# Side-chain replacements in a minibinder against GreA

The target was transcription elongation factor GreA from a Candidatus Colwellbacteria bacterium.

Target sequence: MAKEVKEYLTIEKKKELELELNNLKTVRRKEIADAIEWSKSLGDLAENAEYSQAREDQARCEARIGELETILQNAIITNSNESRNGVSVGSVVVVNNMESEEINTFTIVGSEEVDLDSGKISNESPLGSALLGKNEGDTVTFMAPKGQVNYKIKKIN

Starting binder sequence: SSELDEIMEALVKAETPEERKEYYKKLRKNPKYKKYYDYLKKNRPGIFSQVYDSLGDDPAGFLWVLFDVFGLSEKQRQKYLKEYKKFLKKINQ

The predicted pose of the binder on its target:
Amino acid sequence: MAKEVKEYLTIEKKKELELELNNLKTVRRKEIADAIEWSKSLGDLAENAEYSQAREDQARCEARIGELETILQNAIITNSNESRNGVSVGSVVVVNNMESEEINTFTIVGSEEVDLDSGKISNESPLGSALLGKNEGDTVTFMAPKGQVNYKIKKIN
Amino acid sequence: SSELDEIMEALVKAETPEERKEYYKKLRKNPKYKKYYDYLKKNRPGIFSQVYDSLGDDPAGFLWVLFDVFGLSEKQRQKYLKEYKKFLKKINQ
């Protein structure tokens, strides 16, 4: 059965998959190889449940490695002819407060660059983190003193 | 007041929004805090004042928006404690 693997990945998801792949290729693969060698040294492969388990683990590990390599090789991760992958650090985000209809502009920055007077908010803040990865037209919800607030993303620069 | 001092220090030192919730309630009931809020609004008029007007309707809500909606770090929250201490010196002259 052929599976479709052509999807755009967020930067965060790409990094997550790369870390998994590296762990499988460097740590897990070696653990399984060691387990196979140890079980073979016991000398009775026909009745060796540890060998059978280690071989199953090897098959699953290699299948996942192949799957991840295909995803990372064939997926469109970033396309210079397409919009950026939503709000990211450095993005200037224009939002509409859906309750008050006010328009606000925020710039997503690292915590050391926060400047609330100029609208620079941390990517780690509740508001900044809620905006990360969102696209124009998305709604972001957070709690404020007046209750639940809904911002609609109007524009990402 | 020593009560307001304790509230301000706790708000700055607390690590989570849940830890700060009770202190916002106490802050709202402290009449001296309103004077500090007015001092801040006058001396820091930018996005803080605008954001409060749209998100909160009392002086304690202003610090809630800053500390827990915009998520200031402890280092940044310490700046507001320093401003509070400057305010205290001005009213005590």
């Amino acid at each position: 059965m052929a599976k479709e693997v052509k999807e755009y990945l967020t930067i965060e998801k790409k990094k997550e998959l790369e870390l998994e792949l590296n762990n499988l290729k460097t740590v897990r693969r070696k653990e399984i190889a060691d387990a196979i060698e140890w079980s073979k040294s016991l000398g009775d492969l026909a009745e060796n449940a540890e060998y059978s388990q280690a071989r199953e683990d090897q098959a699953r590990c290699e299948a996942r490695i192949g799957e991840l390599e295909t995803i990372l090789q064939n997926a469109i991760i970033t396309n210079s002819n397409e919009s950026r992958n939503g709000v990211s650090v450095g993005s200037v985000v224009v939002v509409n407060n859906m309750e008050s209809e006010e328009i606000n502009t925020f710039t997503i920055v690292g915590s050391e660059e926060v400047d609330l007077d100029s609208g620079k908010i941390s990517n780690e803040s509740p508001l900044g983190s809620a905006l990360l990865g969102k696209n124009e037209g998305d709604t972001v919800t957070f709690m404020a003193p007046k209750g639940q607030v809904n911002y609609k993303i109007k524009k990402i620069n | 007041s020593s009560e307001l001092d304790e509230i301000m220090e706790a708000l700055v030192k607390a690590e989570t929004p849940e830890e700060r919730k009770e202190y916002y309630k106490k802050l709202r009931k402290n009449p001296k805090y309103k004077k500090y809020y007015d001092y801040l609004k006058k001396n820091r008029p930018g996005i803080f004042s605008q954001v409060y007007d749209s998100l909160g309707d009392d002086p304690a809500g202003f610090l809630w928006v800053l500390f827990d909606v915009f998520g200031l770090s402890e280092k940044q929250r310490q700046k507001y404690l320093k401003e509070y201490k400057k305010f205290l010196k001005k009213i005590n002259q």

All structures here were predicted, and every outcome was computed from their interfaces rather than measured.

## Q to N at position 76

Our first replacement, Q to N at binder position 76, was computed to be neutral, so the starting design remained our template. In helix 6, Q76 had hydrogen-bonded to the backbone of target S111 and rested against V114. The shorter N only grazed V114, suggesting that this hydrogen bond was dispensable.

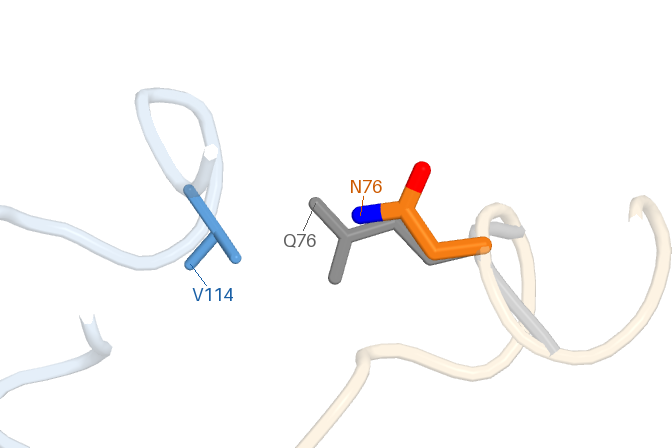
Q to N at position 76 beside target V114, with the old side chain gray, the new one orange and target residues blue. Each close-up shows one of several predicted models, with close polar atoms joined by dashes; some don't hold up in repeat predictions, and the text doesn't count them.

## F to A at position 48, G to R at position 61

This pair was computed to be strongly unfavorable and was dropped. Binder F48 had no consistent target contact, and G61 only brushed target P145. The variant could not be placed reliably. Losing an aromatic ring might have weakened the binder's fold, or R might have crowded the interface.

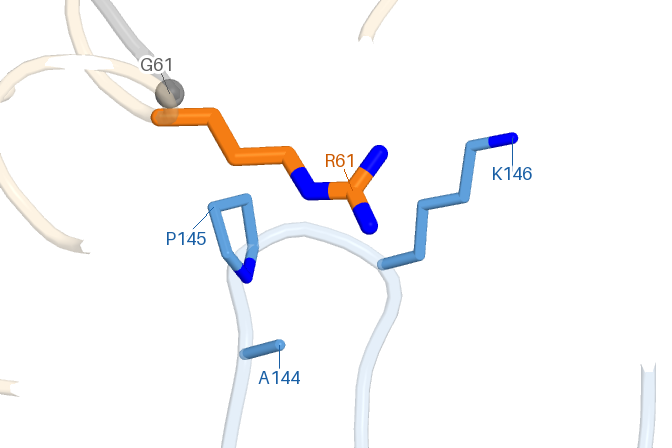
G to R at position 61, overlaid on the template's pose near target A144, P145 and K146.

## Q to M at position 50, D to K at position 68

Together, these replacements were computed to be unfavorable, and we kept the template. Binder Q50 had lightly touched target N104, and D68 target P126. The variant's placement was uncertain, and such faint contacts did not explain the loss.

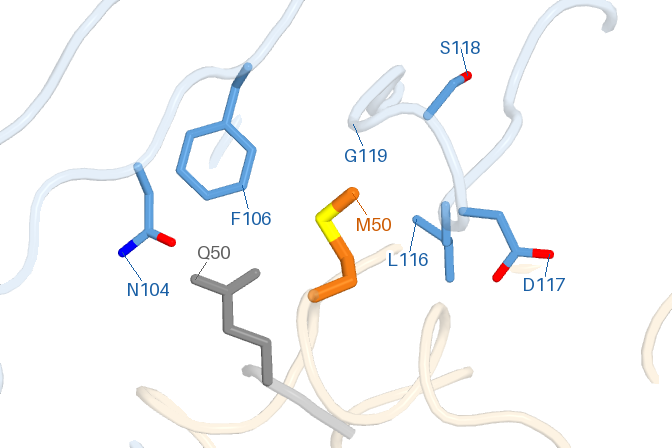
Q to M at position 50, overlaid on the template's pose near target N104, F106 and L116.

## F to D at position 48, L to V at position 55

The computed effect of this pair was strongly unfavorable, and neither replacement was kept. Binder L55 had nestled against target F142, A144 and V149, with a main-chain hydrogen bond to K146. No dependable pose emerged. V may have been too short for that patch, although this variant also removed F48, like the earlier large loss.

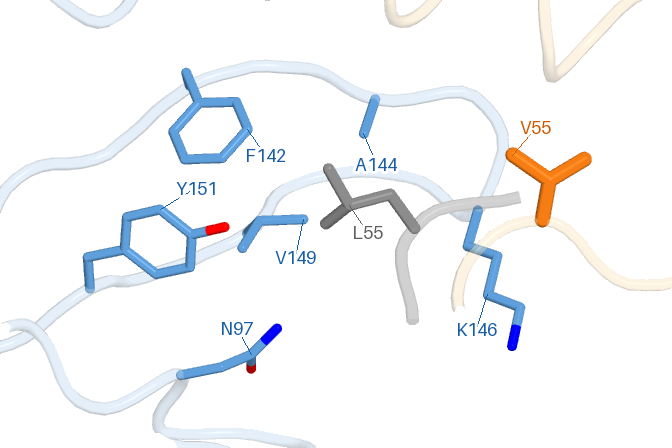
L to V at position 55, overlaid on the template's pose near target F142, A144, K146 and V149.

## F to H at position 70

Alone, this replacement was computed to be unfavorable, so F stayed. From a binder loop, F70 had reached target F106, L116, I121 and L127. With H, the binding mode became uncertain, probably because a polar ring matched this hydrophobic pocket poorly.

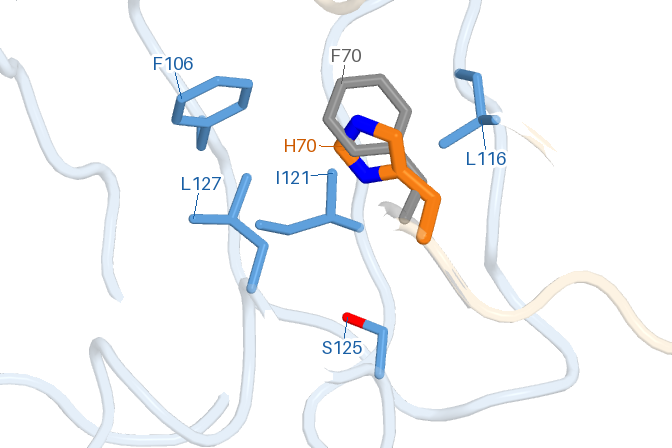
F to H at position 70 among target F106, L116, I121 and L127.

## V to E at position 69, Q to E at position 76

This doubly acidic variant was computed to be unfavorable and was set aside. Binder V69 had leaned on target F142 and shared a backbone hydrogen bond with L127, while Q76 met S111 and V114. No trustworthy pose remained. Burying a charge beside F142 was a plausible cost, but E76 may also have contributed.

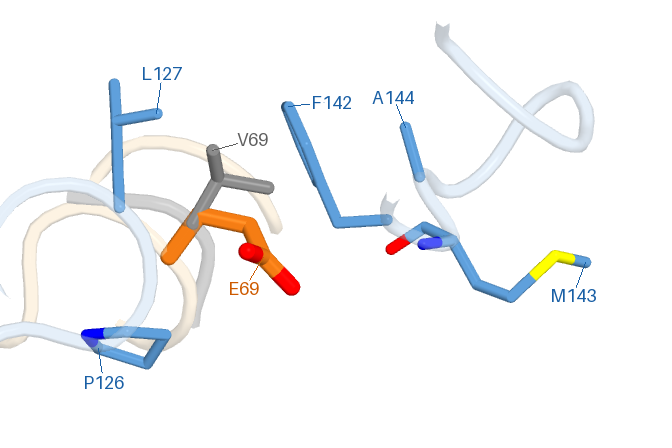
V to E at position 69 near target P126, L127 and F142.

## Y to F at position 36, S to L at position 54

These replacements were computed to be favorable, and the variant became the template. Position 36 made no lasting target contact with either residue. Binder S54 had hydrogen-bonded to target E102, whereas L54 settled against F142, A144 and V149 and bonded to the K146 backbone.

Those had been the contacts of binder L55, so helix 4 had apparently shifted. Binder D53 also gained a hydrogen bond to target N97. L54 was the likelier source of the gain, though it was not tested alone.

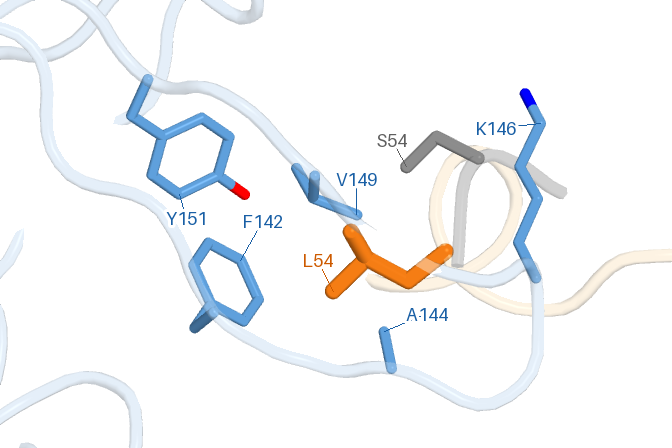
S to L at position 54 with target F142, A144, K146, V149 and Y151.

## D to E at position 53, F to W at position 70

Lengthening and enlarging these side chains was computed to be unfavorable, so both were discarded. Binder D53 had hydrogen-bonded to target N97 and S100 and formed a salt bridge with K146. E53 reached N104 and Y151, but lost that bridge and approached the like-charged E102. W70 extended to target G119, K120 and the S122 backbone while leaving L127, which binder V69 now pressed against. Either replacement could have been responsible.

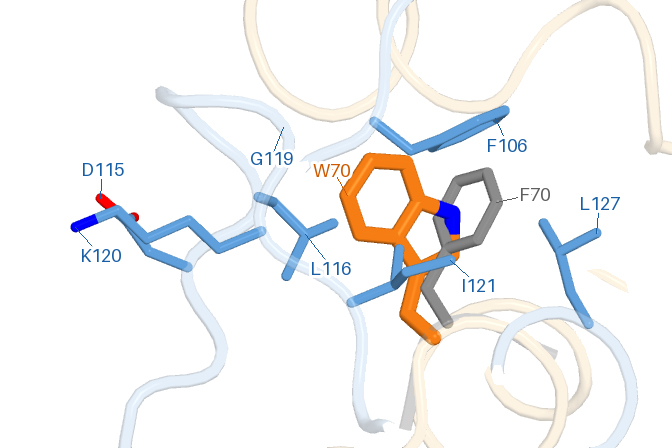
F to W at position 70 among target F106, L116, G119, K120, I121 and L127.

## L to W at position 55

This replacement was computed to be neutral and was not adopted. Like L, W only skimmed target P145 and K146. Binder V51 gained contact with target F106, and D53 with S100, while D53 and L54 lost backbone hydrogen bonds to K146. These changes may have cancelled out.

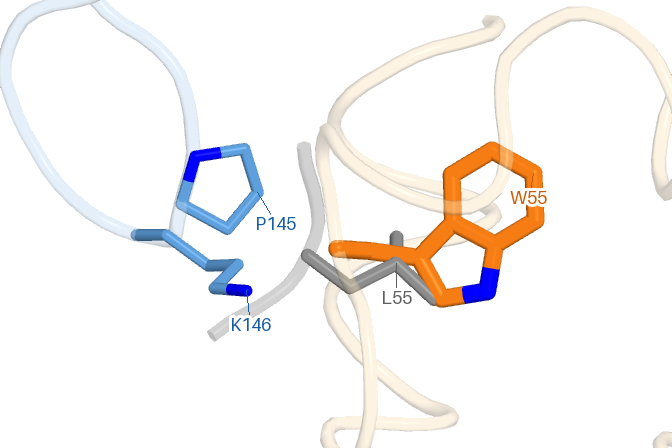
L to W at position 55 beside target P145 and K146.

## I to V at position 47, L to W at position 55

This combination was also computed to be neutral, leaving the template unchanged. Binder I47 had grazed target D117, while V47 rested on L116 and made a backbone hydrogen bond to D117. W55 stayed peripheral, and again V51 met target F106 as L54 lost its bond to K146.

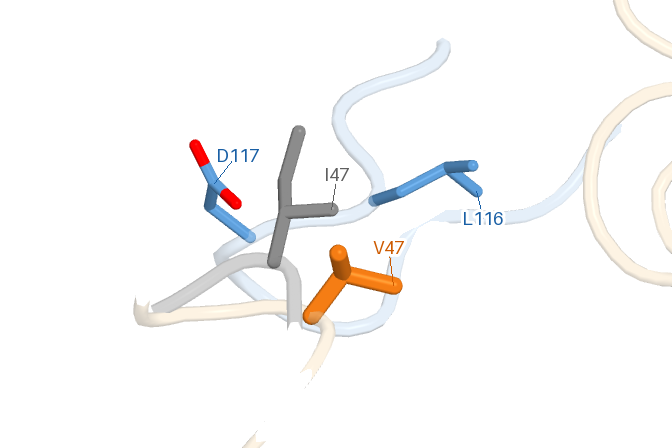
I to V at position 47 beside target L116 and D117.

## D to E at position 53, G to M at position 61

The pair was computed to be unfavorable and went no further. Binder M61 made fuller contact with target P145, and K75 gained a salt bridge to target E112. But E53 again lost the K146 bridge and lay near E102, making charge repulsion a reasonable suspect.

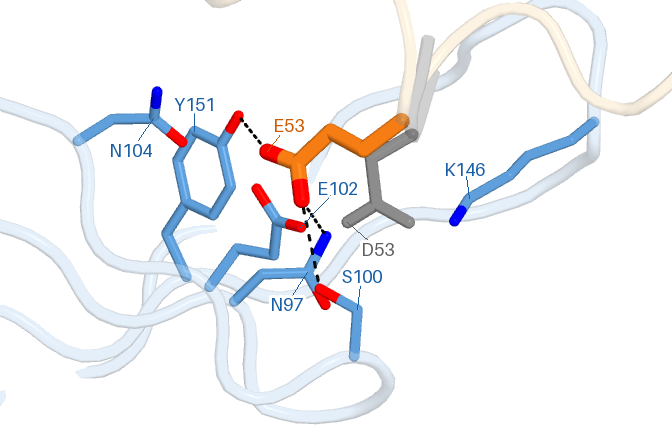
D to E at position 53 among target N97, S100, E102, K146 and Y151.

## G to A at position 61, V to I at position 65

These small additions to helix 5 were computed to be unfavorable, and the template stood. A61 now leaned on target P145, as did I65 in place of V65. Binder D53 gained a hydrogen bond to target N104, but L54 lost its bond to K146. Extra bulk around P145 may have nudged that target loop away.

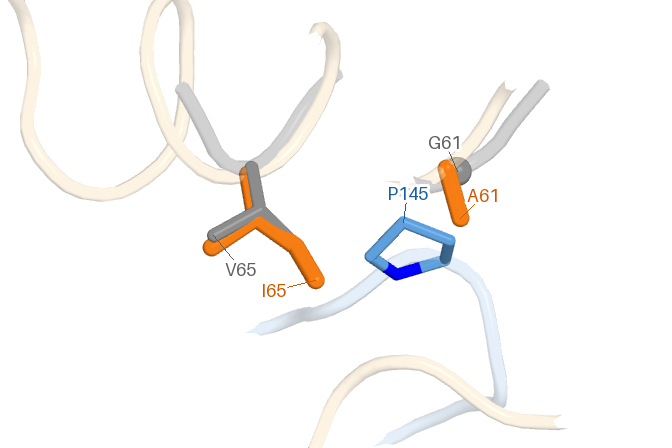
G to A at position 61 and V to I at position 65 beside target P145.

## R to L at position 44, L to Y at position 72

These loop replacements were computed to be unfavorable and were left behind. L44 sat closer to target D117 than R44 had, but could not complement its charge. Y72 gave up target L116 for glancing contacts with D115, S118 and K120, and binder F70 also left L116. New hydrogen bonds from binder G46 and Q50 apparently did not make up for this.

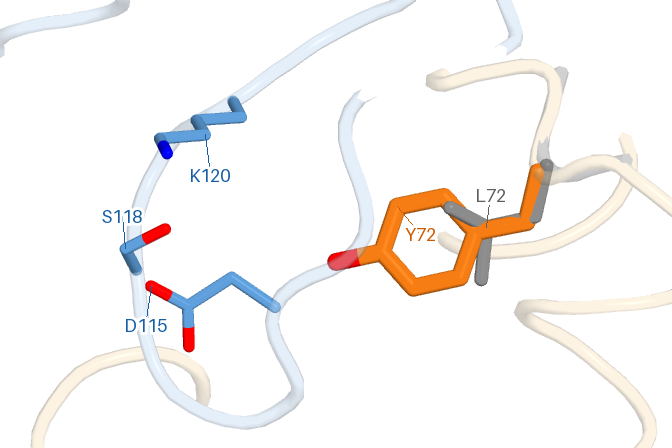
L to Y at position 72 near target D115, S118 and K120.

## L to M at position 55

This single replacement was computed to be favorable, and M55 entered the template. Both side chains only brushed target P145 and K146, so the contacts offered no explanation.

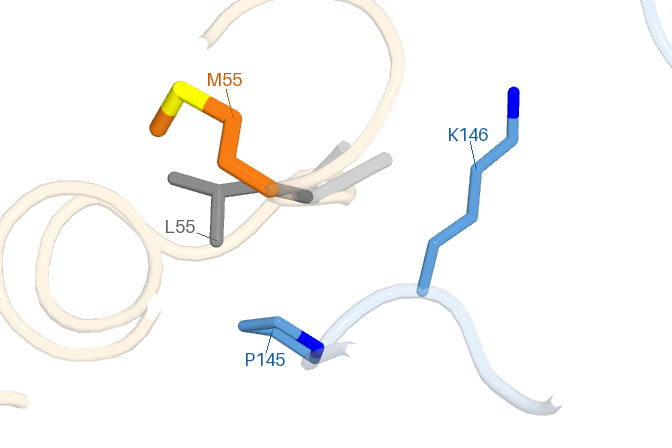
L to M at position 55 beside target P145 and K146.

## G to F at position 46, Q to L at position 50

This pair in helix 4 was computed to be favorable, giving us a new template. G46 had hardly reached target L116 and D117, whereas F46 lay across D117, S118 and G119. L50 turned the loose contacts of Q50 into firm ones with target N104 and F106.

Binder D53 lost its salt bridge to target K146, and L54 left A144. The added hydrophobic contact seemingly outweighed those losses, though neither replacement could take the credit alone.

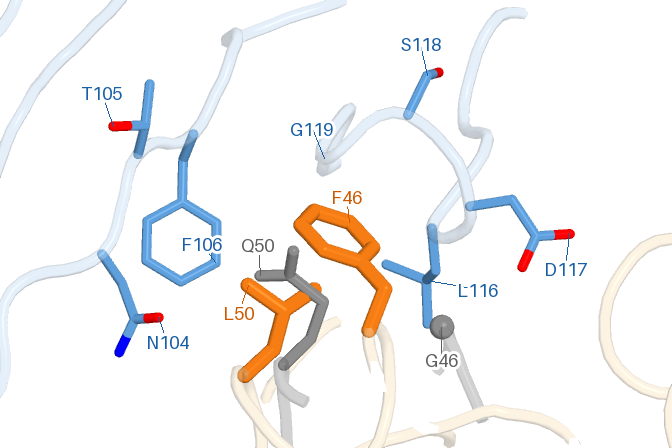
G to F at position 46 and Q to L at position 50 near target N104, F106, D117, S118 and G119.

## K to Q at position 32

Removing this charge was computed to be neutral, and we retained K. Neither side chain, on binder helix 3, engaged the target consistently.

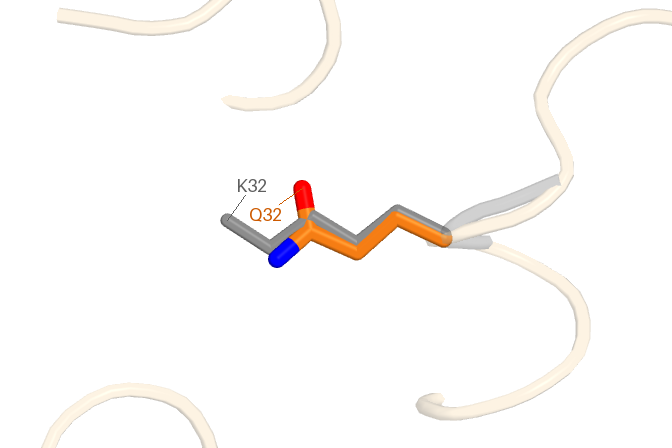
K to Q at position 32, with no target residue close enough to draw.

## I to V at position 47, K to E at position 90

The computed result was again neutral, so the template held. V47 preserved the contacts of I47 with target L116 and D117, and binder position 90 had no persistent partner with either charge.

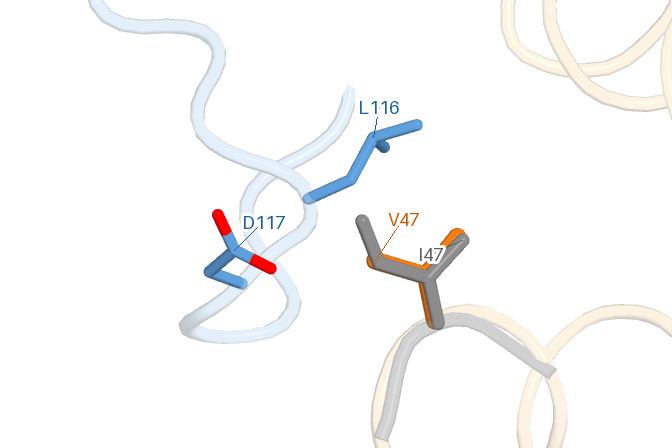
I to V at position 47 against target L116 and D117.

## E to K at position 74

This charge reversal was computed to be neutral and was not carried forward. Neither residue, on binder helix 6, made regular contact with the target.

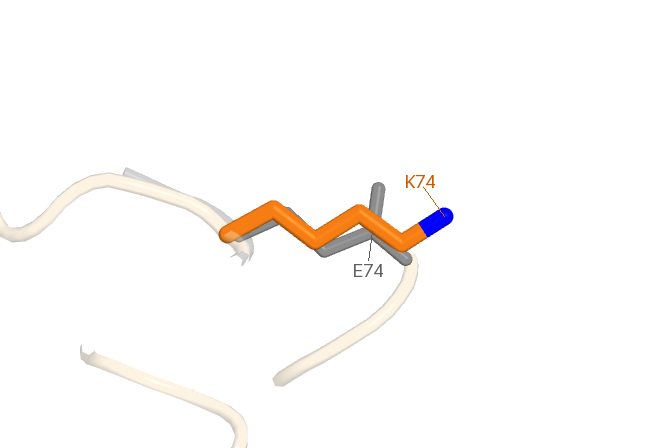
E to K at position 74, with no target residue near enough to show.

## What this target wanted from a binder

The best design combined F36, F46, L50, L54 and M55. It was computed to be far more favorable than the start, with a confidently predicted interface.

Final binder sequence: SSELDEIMEALVKAETPEERKEYYKKLRKNPKYKKFYDYLKKNRPFIFSLVYDLMGDDPAGFLWVLFDVFGLSEKQRQKYLKEYKKFLKKINQ

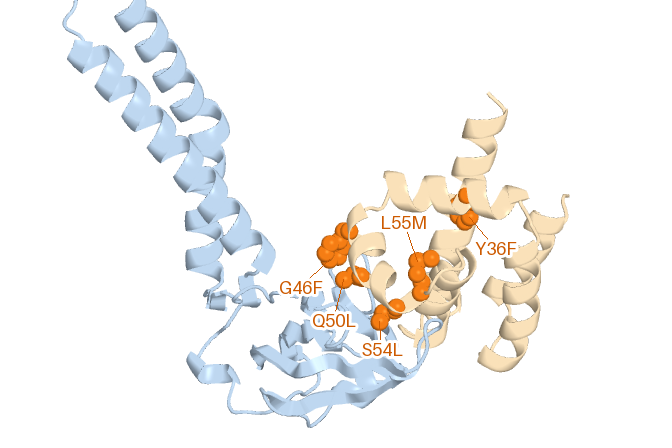
The final complex, with the target pale blue, the binder pale orange and side chains that differ from the start as orange spheres.

The predictions favored a largely hydrophobic binder face. F70 suited the pocket of target F106, L116, I121 and L127, with L72 and either I or V at position 47 covering L116. L54 and V69 flanked target F142 and made backbone hydrogen bonds to K146 and L127, respectively, while W64 and V65 rested on P145. F46 and L50 together extended the interface over target D117 to G119, N104 and F106. M was preferred at position 55, for unclear reasons.

Around this face, binder D53 hydrogen-bonded to target N97 and S100, Y52 did so to E102, and R44 paired with D117.

The predictions argued against H at position 70. More tentatively, since these replacements came in pairs, they discouraged removing F48, enlarging G61, lengthening D53, placing a charge at position 69, or using W at 70 or Y at 72. Charge changes at positions 32, 74 and 90 offered no computed advantage.